Nanobody substitutions against an Aeromonas UPF0033 domain-containing protein

Target, the UPF0033 protein or a domain of it: MERVDLRALRCPEPLIRVKLWLREAATGETRELLLSDPGSRRDIPRYLTRMGHHWETCEESADHLHLRVQVCHKELL

Starting nanobody: QVQLVESGGGSVQAGGSLRLSCAASGYPLILFPTGWFRQAPGKEREGVAALNPELGSTYYADSVKGRFTVSLDNAKNTVYLQMNSLKPEDTALYYCAAVAFIEGGGLKASYYRYWGQGTQVTVSA

Predicted structure:
Amino acid sequence: MERVDLRALRCPEPLIRVKLWLREAATGETRELLLSDPGSRRDIPRYLTRMGHHWETCEESADHLHLRVQVCHKELL
Amino acid sequence: QVQLVESGGGSVQAGGSLRLSCAASGYPLILFPTGWFRQAPGKEREGVAALNPELGSTYYADSVKGRFTVSLDNAKNTVYLQMNSLKPEDTALYYCAAVAFIEGGGLKASYYRYWGQGTQVTVSA
């Protein structure tokens, strides 16, 4: 499972990276994300939920959020 | 950093046409909603047209429906506003705007984080 460290990036860069990945990713594909930017930590989970993807928190602290994401494109449902 | 640069403004007689351009840098326009707004002197800024590429949807103010068309050229990372059948009431400073969040775009200025400097459109009778 690929782990992508986005902690050095600030809004909107982490969301840009996630959107670009999801455009190319197949349903069932997984990835772990490390996020630091407060806006990204709030918005990326909300975006994943809105688009129908699965995600869970692996670890969370004041300084970072570690997510596991599984791609689930709506058109296949 | 995110920058939006409008161009294509100018003076035209009523009934004429203009095409405004909004070139973005540091911001892939295909991934996010983009909107056009305008402000005439002494008036509140109003939404004119918007495009949401993820949804494939466009939005227009009632006052411009059928006359204005918003579009995206992904290769140039540029959004256009084609303005036909221009009226003196269309005279305003026109702004391109882009979101920073997942909130829907549409015609509400409060949804937009990044703004260009504006380009003047003047329509004479």

The site was mostly helical. Target L15, I16, K19, L20 and R23 met the binder's CDR1, while target D43, R46, Y47 and R50 met CDR3. Binder E54, in CDR2, reached target K19 and Y47. Numbering is sequential along each chain, not an antibody scheme. All structures and outcomes were computed, not measured. Each design modified the incumbent, the best so far.

The G26S/F32Y design was predicted to bind far less tightly than the starting nanobody. In CDR1, G26 had grazed target I16, and F32 had packed against target L15, I16 and K19. The variant had no reliable pose, leaving the cause unclear.

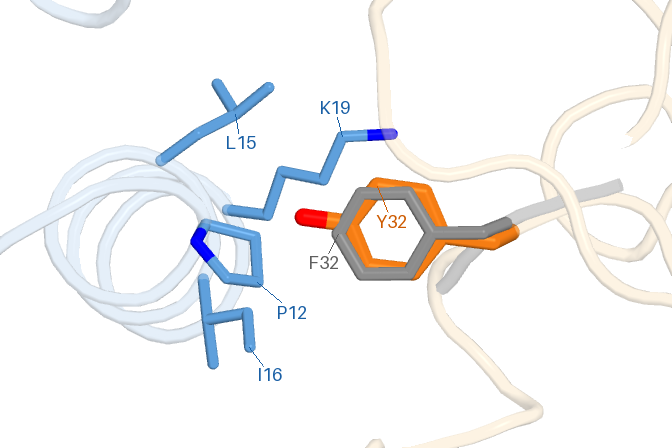
F32Y with target P12, L15, I16 and K19; close-ups show old side chains in gray, new ones in orange and target residues in blue. Here and below, any dashes link polar atoms that lie close in one sampled model; some don't hold up in repeat predictions, and the text doesn't count them.

For L31Y/E103W, modelled binding was far weaker than the incumbent's. L31 had nestled among target I16, K19, L20 and R23, and E103 had formed a salt bridge with target R46. The larger rings may have fitted poorly, but no dependable pose emerged to show it.

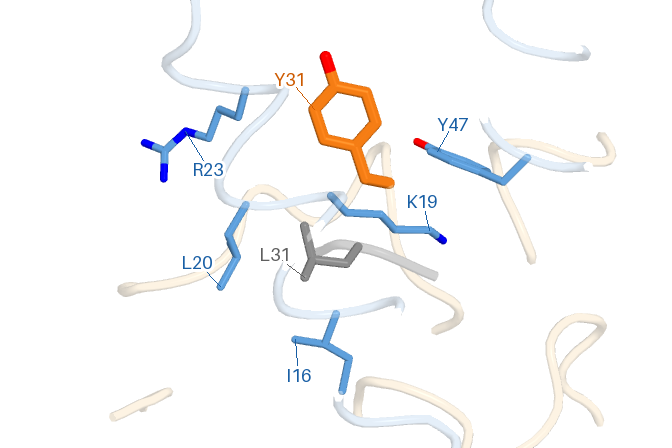
L31Y with target I16, K19, L20, R23 and Y47.

For P33I/L55M, binding was expected to be stronger, and this design became the incumbent. Neither position had made steady contact, and afterward only M55 brushed target M51. The pose shifted, however. Binder Y27 gained a hydrogen bond to target E13, while E54 gained packing and A100 a backbone hydrogen bond with target K19. Binder V2, P28 and F32 lost packing on target P12, I16 and L15, respectively. The benefit was probably indirect.

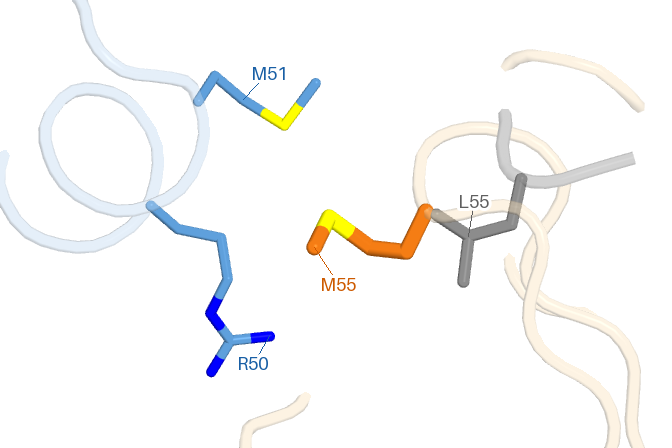
L55M with target R50 and M51.

Checked in silico, E103R/G104Y looked about even, so the incumbent stayed. R103 replaced the salt bridge to target R46 with like charges in proximity, but kept the packing and added a backbone hydrogen bond to target R50, perhaps compensating. Y104, like the glycine, only skimmed target R50.

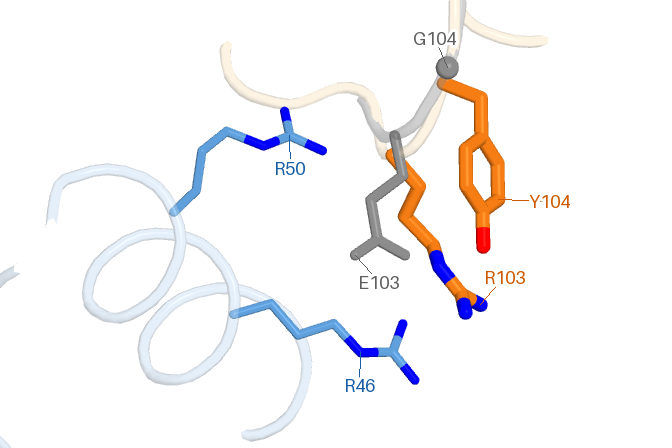
E103R and G104Y with target R46 and R50.

With L31I/R113M, the binder was predicted to hold the target more firmly, and both substitutions were kept. I31 preserved the backbone hydrogen bond to target K19 and packing on K19 and L20, exchanging target I16 for R23. Binder Y27 gained packing on target L20. In CDR3, M113 gave up arginine's hydrogen bond to the target C11 backbone but still lay against P12. Better nonpolar fit was plausible, though neither substitution was tested alone.

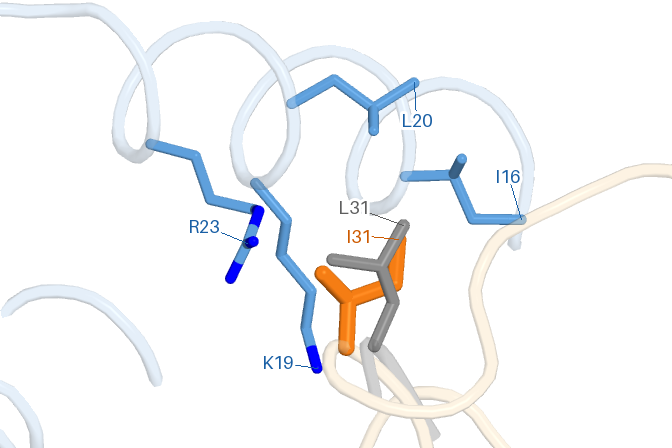
L31I with target I16, K19, L20 and R23.

Y27F/F32Y was computed to be unfavorable for binding. Y27 had hydrogen-bonded to target E13 and packed on I16 and L20; F27 made no lasting contact, suggesting that the hydroxyl had anchored the ring. Y32 retained phenylalanine's packing on target I16. Elsewhere, binder I31 picked up target I16 and binder Y114 left target P12.

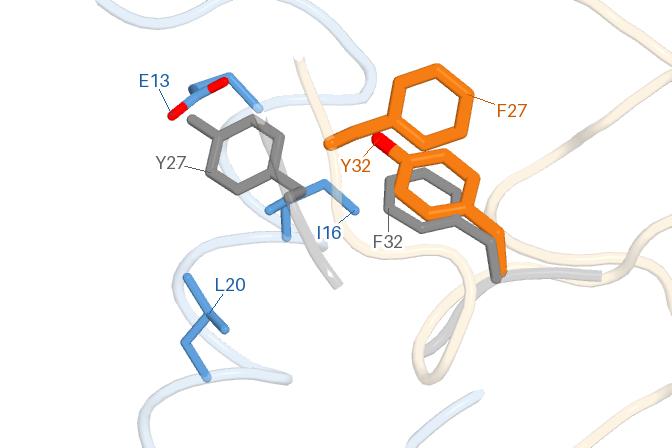
Y27F and F32Y with target E13, I16 and L20.

The P28Q/E103V design was predicted to bind less tightly than the incumbent. Polar Q28 lost proline's packing on target L20. V103 traded the salt bridge with target R46 for a backbone hydrogen bond to R50. Since R103 had been tolerated without that bridge, the lost charge alone seemed an incomplete explanation.

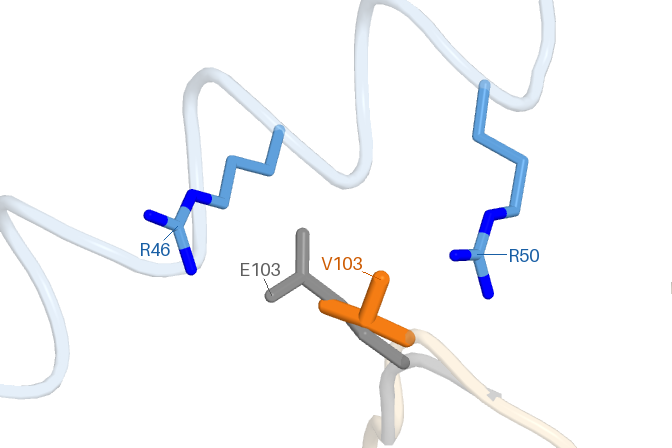
E103V with target R46 and R50.

For F32H/E54A, modelled binding was far weaker, and no pose could be trusted. F32 had rested on target I16. E54 had packed against target K19 and Y47, forming a salt bridge with the former and a hydrogen bond with the latter. Alanine could form neither side-chain bond, and histidine was a more polar neighbor for I16, so either could have hurt.

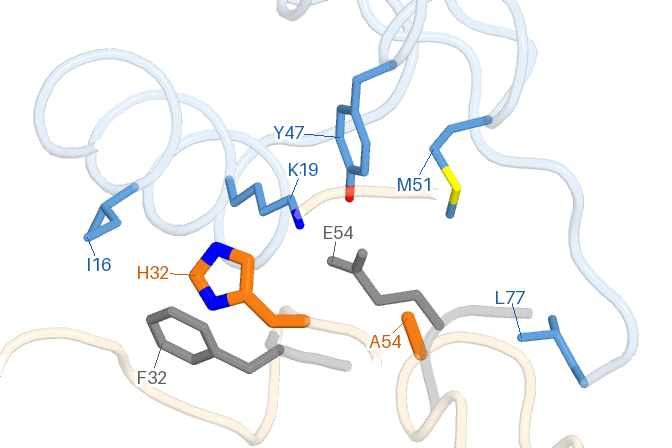
E54A and F32H with target I16, K19, Y47, M51 and L77.

For Y27F/M55F, binding was expected to be weaker. F27 again lost the contacts with target E13, I16 and L20. F55 kept methionine's packing on target R50 and added M51, while binder F101 lost R50. The extra ring apparently did not offset these losses.

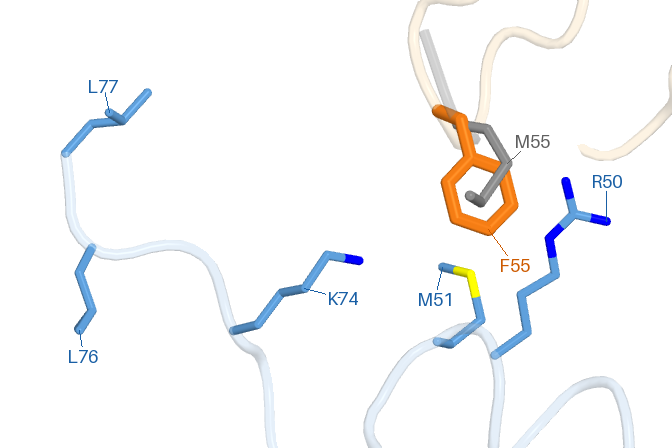
M55F with target R50, M51, K74, L76 and L77.

In silico, Y27E/F101L looked like a step down. E27 kept only the packing on target I16, and its acid was an unlikely partner for target E13. In CDR3, F101 had spanned target L15, D43, R46, Y47 and R50, whereas the smaller L101 merely grazed L15 and K19. Binder Y114 also lost target P12.

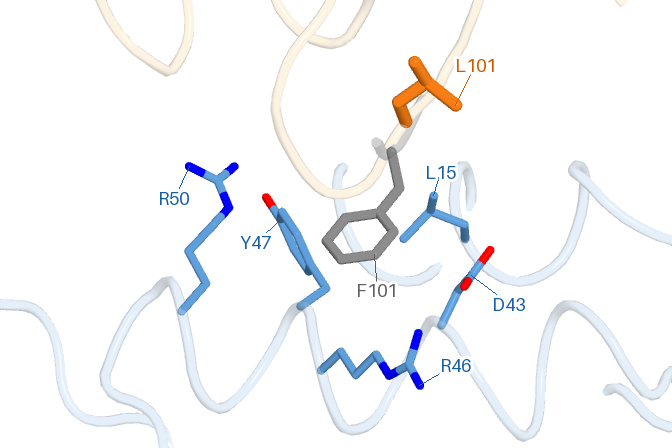
F101L with target L15, D43, R46, Y47 and R50.

With Y27I/A100E, the binder was predicted to hold the target less firmly. I27 sustained none of tyrosine's contacts. E100 kept alanine's backbone hydrogen bond to target K19 and added packing on P12 and L15, but brought a negative charge near target D43, a possible repulsion. Binder F101 lost target R50.

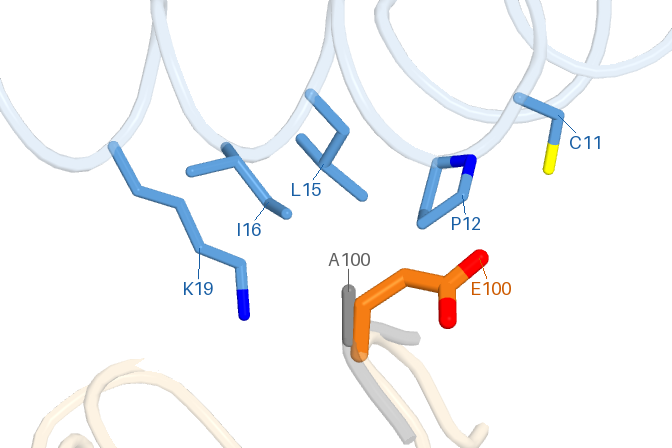
A100E with target C11, P12, L15, I16 and K19.

A100P/G106L was computed to be favorable and became the incumbent. P100 kept the backbone hydrogen bond to target K19 and added packing on P12, L15, I16 and K19. Its compact ring plausibly filled this largely nonpolar patch and stiffened CDR3. Position 106 had no steady contact before or after, although an indirect contribution remained possible. Binder M113 gained target C11, and binder M55 lost target R50.

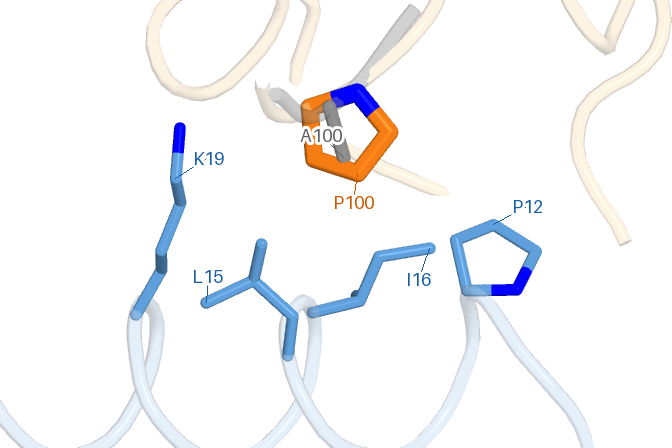
A100P with target P12, L15, I16 and K19.

The I30Y/I31K design was predicted to bind far less tightly and had no reliable pose. I30 had only brushed target R23, but I31 had packed on target K19, L20 and R23. A lysine beside those basic residues may have been repelled.

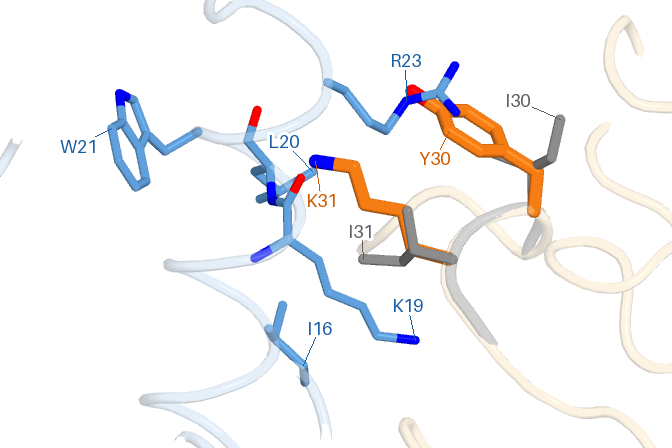
I31K and I30Y laid onto the earlier design's pose, with target I16, K19, L20, W21 and R23.

For I31Y/E54D, modelled binding was far weaker. Y31 kept its backbone hydrogen bond and packing on target K19 and R23, but exchanged L20 for I16. The shorter D54 preserved the salt bridge to target K19 and hydrogen bond to Y47, while trading packing on K19 for M51. Binder Y27 and P28 lost target L20, and binder P100 lost target I16. Keeping these polar bonds was apparently insufficient once the nonpolar packing loosened.

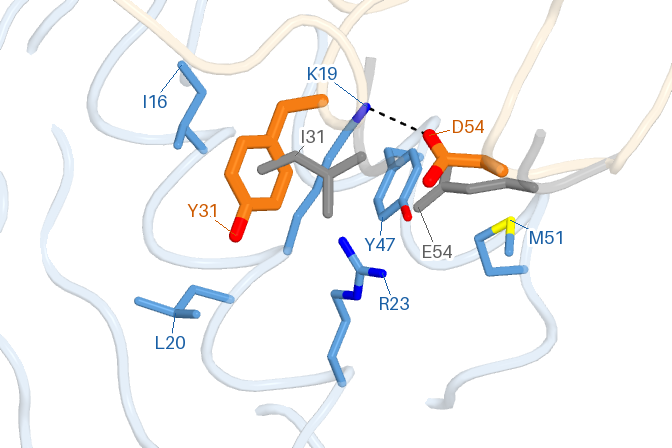
I31Y and E54D with target I16, K19, L20, R23, Y47 and M51.

For P100E/F101W, binding was expected to be far weaker. E100 retained the backbone hydrogen bond to target K19 but packed only on P12. W101 kept phenylalanine's contacts except target R50. Binder E103 gained a salt bridge to R50, but binder I102 lost its backbone hydrogen bond there, and binder Y27 and M113 lost packing on target E13 and C11, respectively. The larger side chains may have unsettled the loop's fit.

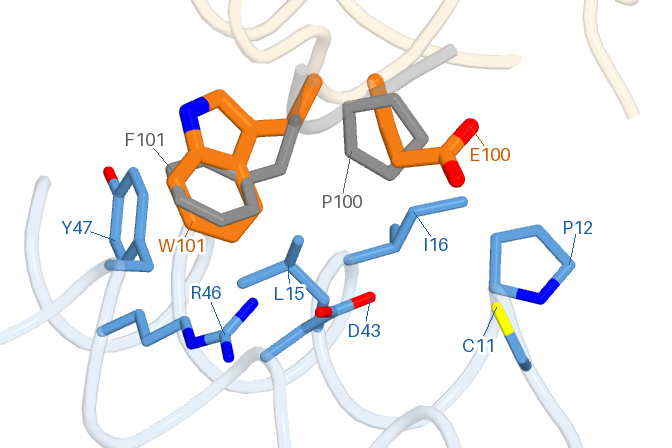
F101W and P100E with target C11, P12, L15, I16, D43, R46 and Y47.

Checked in silico, E54M/P100W looked far worse and yielded no credible pose. Methionine could not reproduce glutamate's bonds to target K19 and Y47, and tryptophan was perhaps too bulky for proline's place against target P12, L15, I16 and K19.

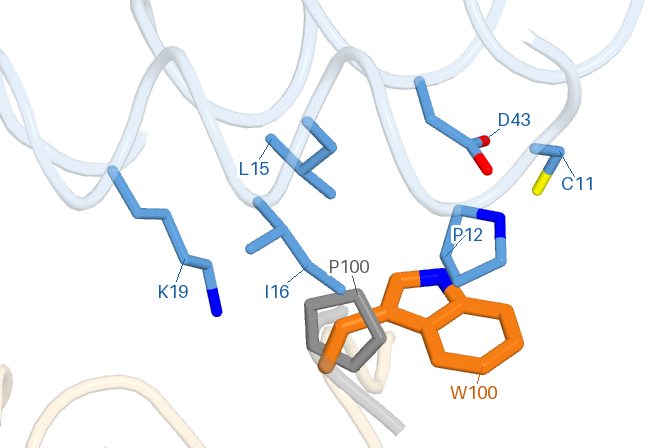
P100W with target C11, P12, L15, I16, K19 and D43.

The best design overall carried L31I, P33I, L55M, A100P, G106L and R113M. It had a confidently modelled interface and was predicted to bind far better than the start.

Final nanobody: QVQLVESGGGSVQAGGSLRLSCAASGYPLIIFITGWFRQAPGKEREGVAALNPEMGSTYYADSVKGRFTVSLDNAKNTVYLQMNSLKPEDTALYYCAAVPFIEGGLLKASYYMYWGQGTQVTVSA

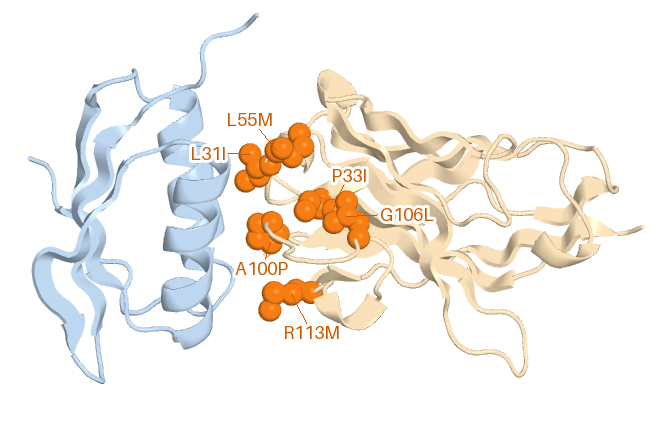
The final complex, with the target pale blue, the binder pale orange and side chains differing from the start as orange spheres.

Because substitutions came in pairs, preferences at single positions remained inferences. The predictions favored nonpolar cover over target P12, L15, I16 and L20, from proline at binder 28 and 100, isoleucine at 31 and phenylalanine at 32, with M113 and Y114 against target P12. They favored tyrosine at binder 27, whose ring packed while its hydroxyl reached target E13. Target K19 was central, taking backbone hydrogen bonds from binder 31 and 100 and a salt bridge from glutamate at 54, which also bonded to target Y47. Phenylalanine at binder 101 bridged target L15 and the D43 to R50 stretch, supported by binder I102 and E103, although the charge at 103 appeared negotiable.

The predictions disfavored designs that replaced binder Y27, F32, E54 or F101, even conservatively, put tyrosine or lysine at 31, or put glutamate or tryptophan at 100.